Side-chain replacements in a minibinder against a GNAT family acetyltransferase

The target is an acetyltransferase (GNAT) family protein from Actinomycetes.

Target sequence: MNDDSPFEFSTDPTRIDGARVHELIAHTYWAKDRPRGVMDAAIAGSRPYGVYRRDTGEQVAFARVVTDGVTFAWLADVVVDPGLRGQGVGKLLIAGVVADIEPLGLRRTLLATADAHGLYEQFGWVPVTERYKWMERPGRGASTPVGAPASAPGGAT

Starting binder: MSEREFAARAWRRLEEEIEGLSPRERWRAQMAAWRALRRFLSAGESLEATLRRVEEELRRVGLEGLVKRHKAIFSALASEYLRSRRR

Predicted structure:
Amino acid sequence: MNDDSPFEFSTDPTRIDGARVHELIAHTYWAKDRPRGVMDAAIAGSRPYGVYRRDTGEQVAFARVVTDGVTFAWLADVVVDPGLRGQGVGKLLIAGVVADIEPLGLRRTLLATADAHGLYEQFGWVPVTERYKWMERPGRGASTPVGAPASAPGGAT
Amino acid sequence: MSEREFAARAWRRLEEEIEGLSPRERWRAQMAAWRALRRFLSAGESLEATLRRVEEELRRVGLEGLVKRHKAIFSALASEYLRSRRR
Repeated sequence: MNDDSPFEFSTDPTRIDGARVHELIAHTYWAKDRPRGVMDAAIAGSRPYGVYRRDTGEQVAFARVVTDGVTFAWLADVVVDPGLRGQGVGKLLIAGVVADIEPLGLRRTLLATADAHGLYEQFGWVPVTERYKWMERPGRGASTPVGAPASAPGGAT
Repeated sequence: MSEREFAARAWRRLEEEIEGLSPRERWRAQMAAWRALRRFLSAGESLEATLRRVEEELRRVGLEGLVKRHKAIFSALASEYLRSRRR
């Protein structure tokens, strides 16, 4: 337990501040144009996580996991308030997520990141070694964004 | 009682009821409750329909022993919440 930290990780989905999460993702290259309603639906359809200031309760980080609970998971929409870069918020968030999903015994938990490989490697993620085994079917819909890869803590990535 | 206060109280009571379950059972109960809570609050689903859905989900994943207590707890809190809105 990290009682000295001004920040608190929580798995309680009722603490998620949808408006605040929407503001946080506006700083990311992959979700800056995502409508609030799409974000609300994504949160409702996944297991959301937050980091909060202990003194005010303000949400300062977010992540969500999409999973069947038994075979694999996708870690998505990882974001940290850009003003809190370098204060350990991202590590606190990812440590909490890993602790929450580890008992499920999943075969693998996937993510994509443009610039945060070092963070995730600290928690056991490795680059996929046989990339040709992974395929993407690009979206055919209008401009609705697809769930974004996990990004670096500290936001603004 | 506000929507946020209701949700927080409902979640706290769920956490108390599932504390003794295995991690996988707790995860399943939490996800069922989260989906039900969102449908009740966001989709305007009736309390009765919400309770039937929760019961079905919990039975499907083998948590029948939780059904009676979960329904009672959720129903009591939801009734209090609905009364507070009729002002």

None of these binders has been made or tested; all structures and binding effects are computed predictions.

The first trial changes binder alanine 8 to glutamate and proline 23 to asparagine. Ala8 grazes the target's Thr14, and Pro23 rests against its Pro103. Given these replacements, the model expects greatly diminished binding. It cannot place the variant reliably, so any cost of losing the nonpolar contact between proline rings remains conjecture.

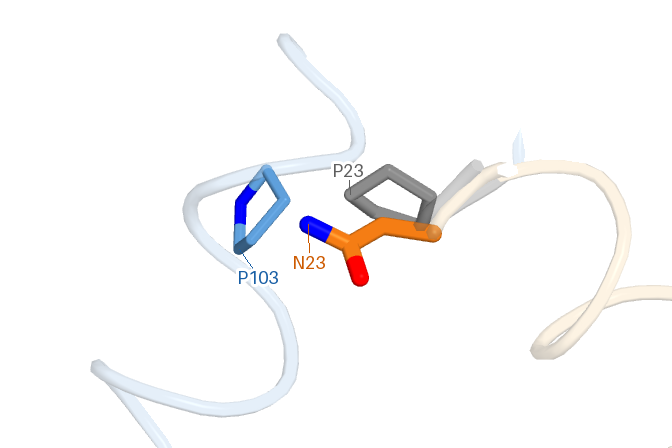
Binder proline 23 to asparagine near target Pro103, with the old side chain gray, the new one orange and target residues blue. Dashes in these pictures mark polar contacts in a single prediction; the description keeps to bonds found in a majority of the models.

The second trial changes binder tryptophan 34 to tyrosine, where the indole lies against target Pro13 and Pro48. Judged against the current lead, still the starting design, tyrosine confers diminished predicted binding. No dependable pose emerges, but a single ring probably covers these prolines less well than the broad indole.

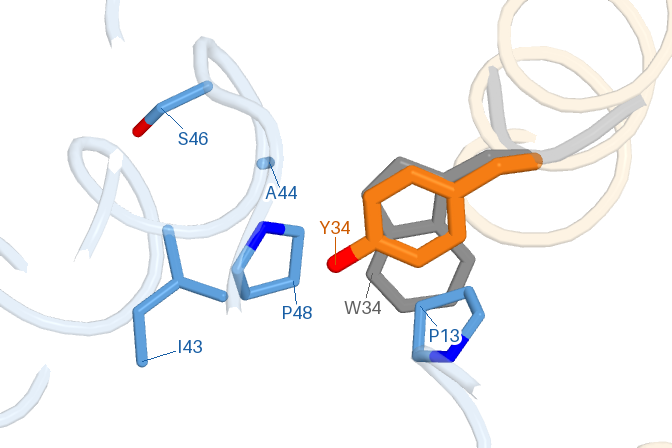
Tryptophan 34 to tyrosine, with target Pro13, Ile43, Ala44, Ser46 and Pro48.

The third trial pairs alanine 7 to arginine with tryptophan 34 to asparagine. Binder Ala7 touches target Thr14, while Trp34 covers the same prolines. This variant may well bind far less tightly than the current lead, the model suggests. Its placement is uncertain. Losing the indole is a plausible cause, although the arginine may contribute.

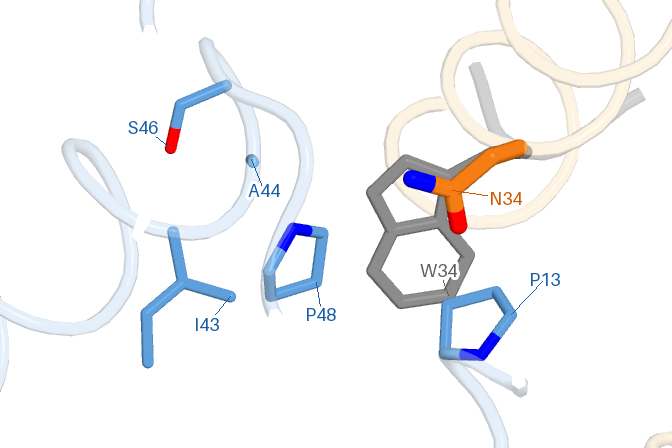
Tryptophan 34 to asparagine, with target Pro13, Ile43, Ala44, Ser46 and Pro48.

The fourth trial combines alanine 8 to glutamate, at the edge of target Thr14, with glutamine 30 to valine. Binder Gln30 hydrogen-bonds to target Arg47. For predicted binding, the pair is strongly detrimental. The pose is again unresolved. Valine cannot supply that hydrogen bond, but the glutamate, shared with the first trial, is also suspect.

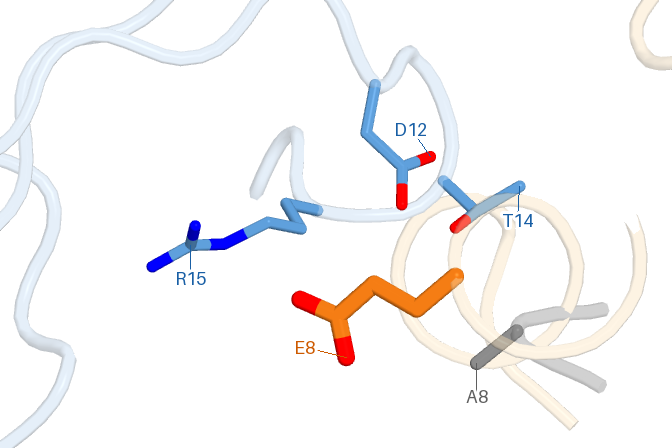
Alanine 8 to glutamate, laid onto the earlier design's pose, with target Asp12, Thr14 and Arg15.

The fifth trial changes tryptophan 27 to tyrosine and leucine 37 to threonine. Binder Trp27 lies against target Arg47, Thr67 and Leu104; Leu37 only brushes Thr14. For this variant, modelled association is disfavored relative to the current lead. Without a trustworthy pose, one can only infer that a smaller ring fits less fully, or that threonine weakens the helix.

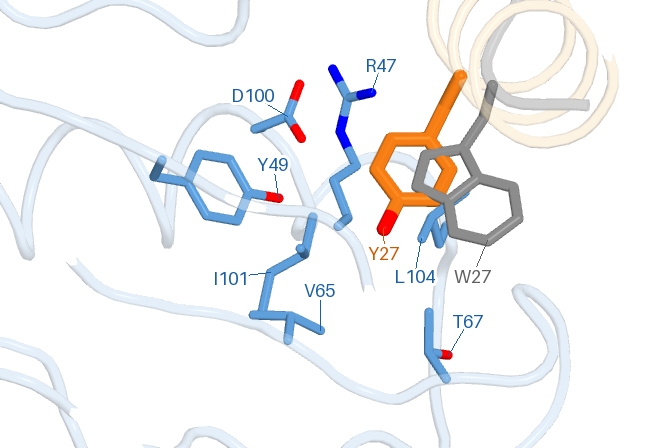
Tryptophan 27 to tyrosine, with target residues including Arg47, Thr67, Asp100 and Leu104.

The sixth trial changes arginine 4 to lysine and arginine 28 to histidine. Binder Arg4 hydrogen-bonds to the backbone of target Arg15, and Arg28 skims Val70. Given both replacements, the model expects improved binding. Lys4 bonds to the target's Thr14 backbone, His28 settles against its Gly69, and binder Trp27 gains a hydrogen bond to target Asp100. The compact histidine may fit the target loop better, though neither replacement is isolated. Both are carried forward.

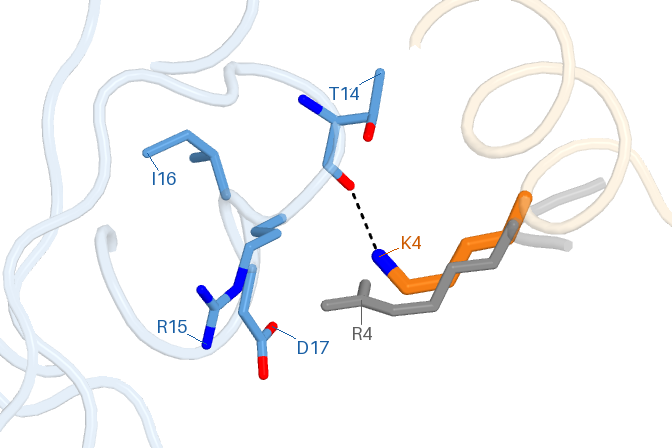
Arginine 4 to lysine, with target Thr14, Arg15, Ile16 and Asp17.

The seventh trial changes arginine 24 to lysine and arginine 38 to alanine. Binder Arg24 hydrogen-bonds to the backbone of target Leu104, and Arg38 leans on Ala44. Judged against the current lead, the pair confers improved predicted binding. Lys24 only grazes target Pro103 and Leu104, while Ala38 still meets Ala44. Binder Lys4 gains a hydrogen bond to the target's Ile16 backbone, and Trp34 now touches target Ile43 and bonds to its backbone. Less bulk at 38 may let the indole, one turn away, seat more closely. Both replacements are kept.

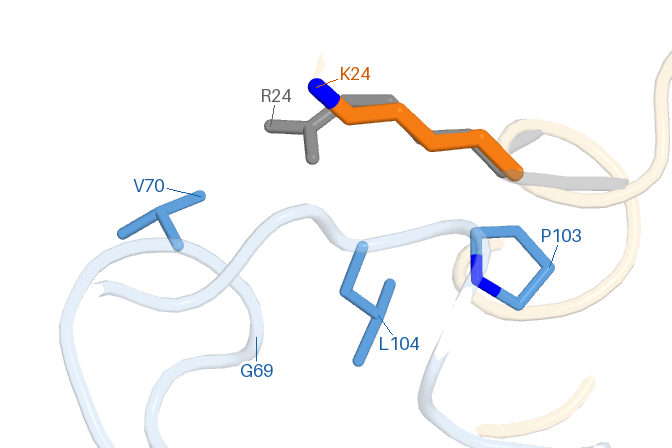
Arginine 24 to lysine, with target Gly69, Val70, Pro103 and Leu104.

The eighth trial changes proline 23 to glycine and methionine 31 to arginine. These binder residues rest on target Pro103 and Arg47, respectively. By prediction, the variant may well bind much less tightly than the current lead. Gly23 scarcely reaches Pro103, and Arg31 turns to target Asp68 and hydrogen-bonds to the Thr67 backbone. That bond apparently does not repay the lost nonpolar contacts.

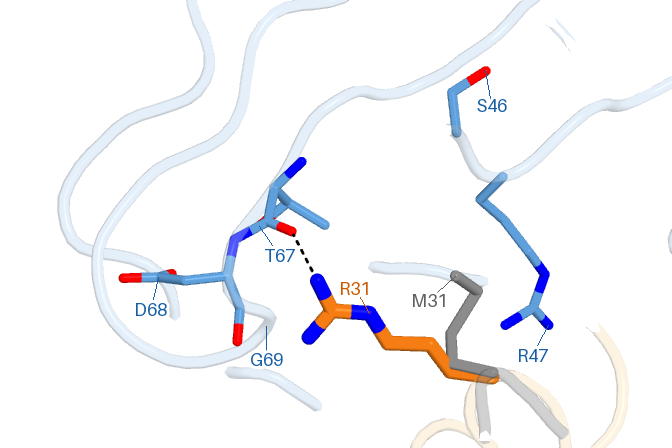
Methionine 31 to arginine, with target Ser46, Arg47, Thr67, Asp68 and Gly69.

The ninth trial changes alanine 38 to leucine and arginine 60 to tyrosine. Binder Ala38 meets target Ala44; Arg60 has no lasting target contact. For predicted binding, the combination is highly detrimental. Leu38 still meets Ala44 and Tyr60 stays out of the interface, but binder Trp34 loses its hold on target Ile43, and Lys4 its bond to Ile16. Bulk at 38 may push the helix outward, although an indirect effect of Tyr60 is possible.

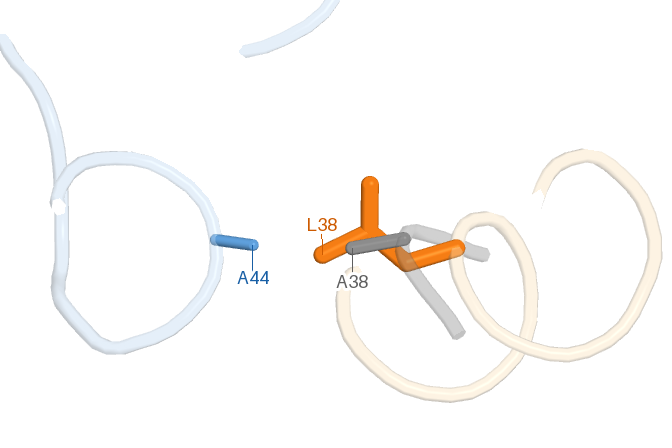
Alanine 38 to leucine, with target Ala44.

The tenth trial changes glutamine 30 to glutamate and methionine 31 to valine. Both binder residues engage target Arg47, the first by a hydrogen bond and the second by packing. Modelled association is strongly disfavored relative to the current lead. Glu30 forms a salt bridge with Arg47, but Val31 hardly reaches it. The charge pair may not offset the cost of shedding water, or the short valine may leave a gap.

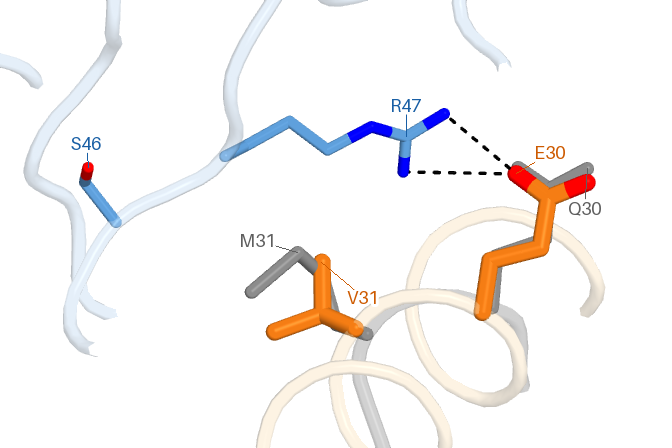
Glutamine 30 to glutamate and methionine 31 to valine, with target Ser46 and Arg47.

The eleventh trial changes binder alanine 10 to leucine, at a position in the first helix with no persistent target contact. Given this replacement, the model expects improved binding. Leu10 makes no lasting contact either, so the interface does not explain the gain; firmer packing within the binder is one possibility. The leucine joins the current lead.

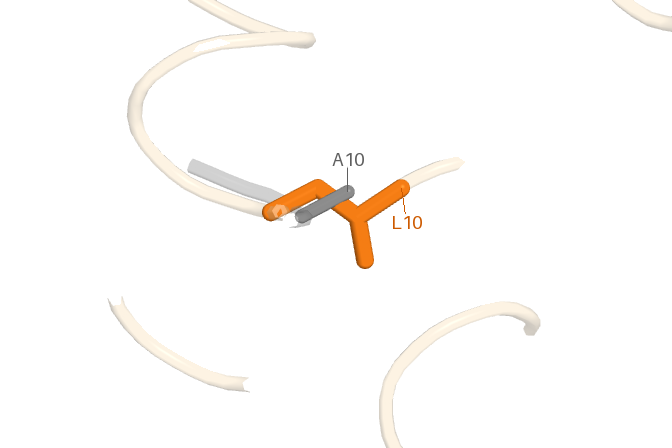
Alanine 10 to leucine, with no target residue close enough to be drawn.

The twelfth trial changes alanine 8 to isoleucine and methionine 31 to glutamine. Binder Ala8 brushes target Thr14, and Met31 lies along Arg47. Judged against the current lead, the pair confers diminished predicted binding. Ile8 remains marginal, while Gln31 keeps the packing and adds hydrogen bonds to target Arg47 and the Ser46 backbone. These may merely replace bonds to water, and the branched isoleucine may suit the helix less well than alanine.

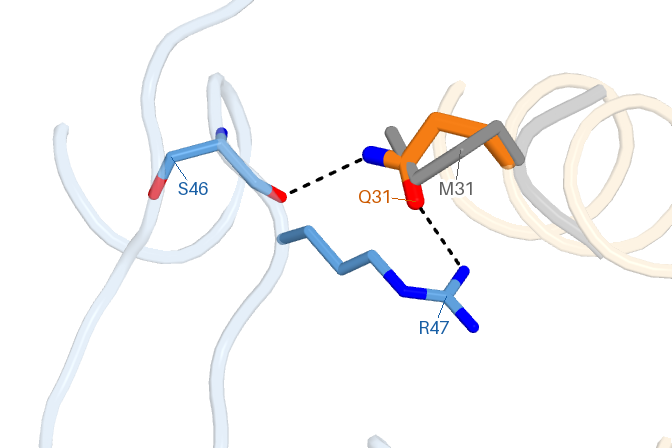
Methionine 31 to glutamine, with target Ser46 and Arg47.

The thirteenth trial changes alanine 7 to arginine and lysine 24 to histidine. In the current lead, binder Ala7 sits against target Thr14 and Lys24 against Pro103. The variant may well bind far less tightly, according to the model. Arg7 keeps the Thr14 contact and bonds to its backbone, while His24 shifts to target Leu104. The contacts offer no clear explanation, though arginine may crowd a close approach between the chains.

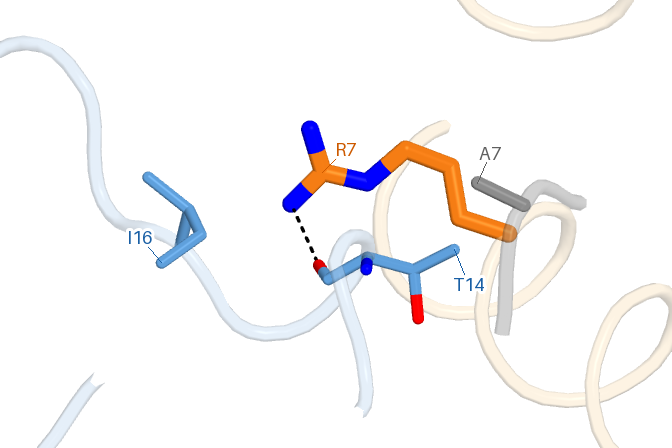
Alanine 7 to arginine, with target Thr14 and Ile16.

The fourteenth trial changes only binder lysine 24 to valine, where the lysine touches target Pro103. For predicted binding, the replacement is essentially neutral. Valine preserves the contact, suggesting that nonpolar surface matters here more than positive charge. The current lead retains lysine.

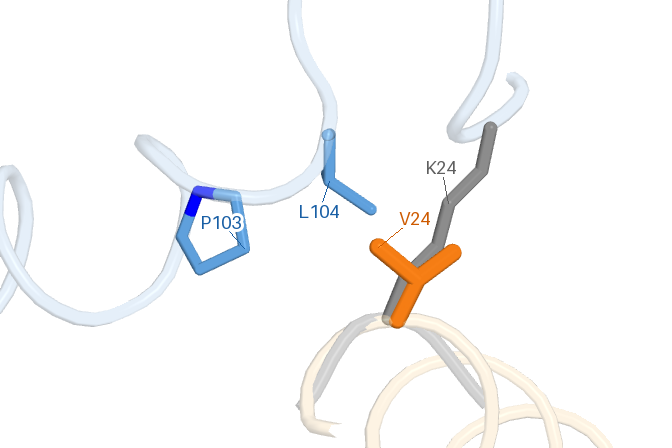
Lysine 24 to valine, with target Pro103 and Leu104.

The fifteenth trial changes alanine 7 to leucine, beside target Thr14, and tryptophan 27 to phenylalanine. Binder Trp27 now contacts target Arg47, Thr67, Gly69, Asp100 and Leu104, donating a hydrogen bond to Asp100. Modelled association is disfavored relative to the current lead. Leu7 still touches Thr14, and binder His28 gains a bond to the target's Gly69 backbone, but Phe27 loses both Gly69 and the Asp100 bond. The indole's breadth and NH group probably help, although leucine may share the blame.

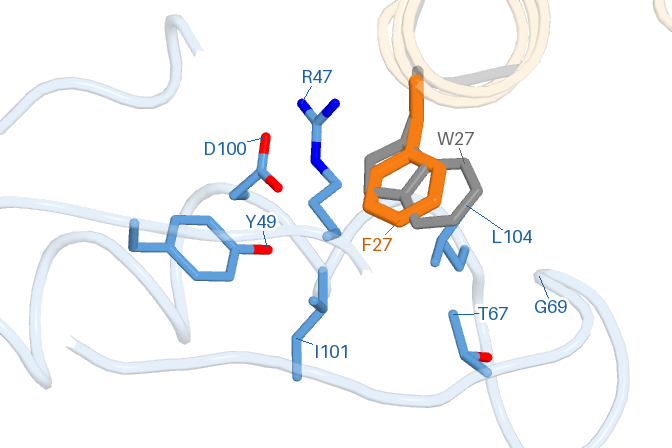
Tryptophan 27 to phenylalanine, with target residues including Arg47, Thr67, Gly69, Asp100 and Leu104.

The sixteenth trial changes alanine 8 to lysine and alanine 38 to aspartate. Binder Ala8 grazes target Thr14, and Ala38 rests on Ala44. Given these replacements, the model expects diminished binding. Lys8 bonds to the Thr14 backbone and Asp38 still meets Ala44, but binder Trp34 loses its packing against target Ile43. As with leucine, a larger residue at 38 seems to unsettle the neighboring indole.

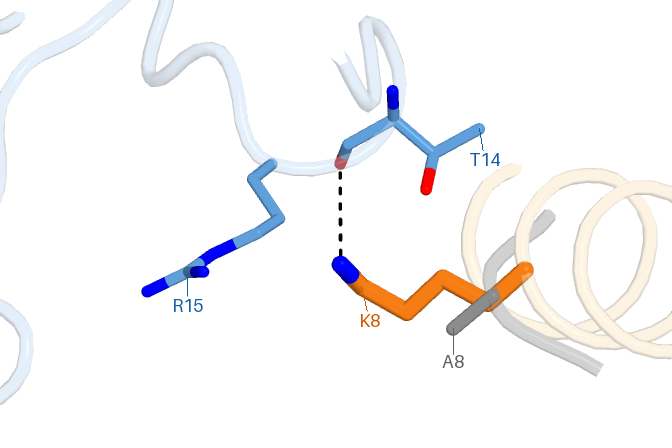
Alanine 8 to lysine, with target Thr14 and Arg15.

The seventeenth trial changes alanine 7 to glutamate and methionine 31 to aspartate, binder positions that touch target Thr14 and Arg47, respectively. Judged against the current lead, the pair confers greatly diminished predicted binding. Glu7 stays against Thr14, but Asp31 makes little contact with Arg47 despite their opposite charges. Binder Arg35 gains a bond to the target's Thr67 backbone, while Trp34 loses touch with Ala44. Aspartate is probably too short and polar to stand in for methionine.

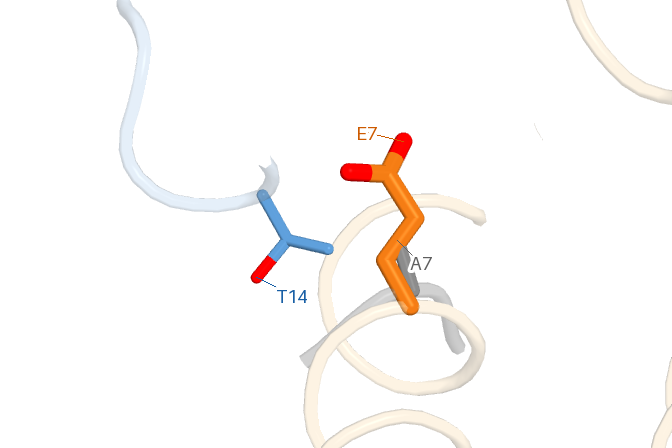
Alanine 7 to glutamate, with target Thr14.

The best design is the lead from the eleventh trial, carrying Lys4, Leu10, Lys24, His28 and Ala38. It is predicted to bind far better than the starting binder, with a confidently modelled interface.

Final binder: MSEKEFAARLWRRLEEEIEGLSPKERWHAQMAAWRALARFLSAGESLEATLRRVEEELRRVGLEGLVKRHKAIFSALASEYLRSRRR

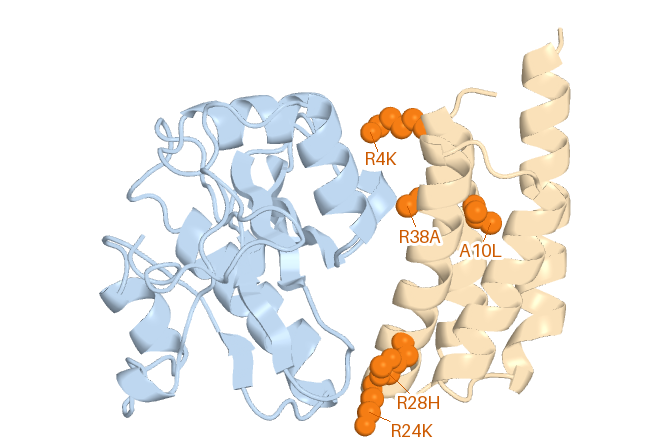
The whole final complex, with the target pale blue, the binder pale orange and side chains that differ from the start as orange spheres.

The predictions favor an interface carried by two tryptophans on the binder's second helix. Trp34 covers target Pro13, Ile43, Ala44 and Pro48 and hydrogen-bonds to the Ile43 and Ser46 backbones. Trp27 spans the surface from target Arg47 to Leu104 and bonds to Asp100. Between them, target Arg47 appears best served by a neutral hydrogen-bonding partner, Gln30, and a long nonpolar one, Met31. Binder Pro23 and either lysine or valine at 24 meet target Pro103, with His28 against Gly69 and Leu104. On the first helix, Trp11, never varied, covers target Asp12 through Thr14, and Leu10 helps without direct contact.

The predictions also favor alanine at binder positions 7, 8 and 38. They argue against smaller rings at 27 and 34, and against trading close nonpolar fit for added charges or hydrogen bonds. Most of these preferences come from paired replacements and remain inferences; only those at 10, 24 and 34 have support from a single change.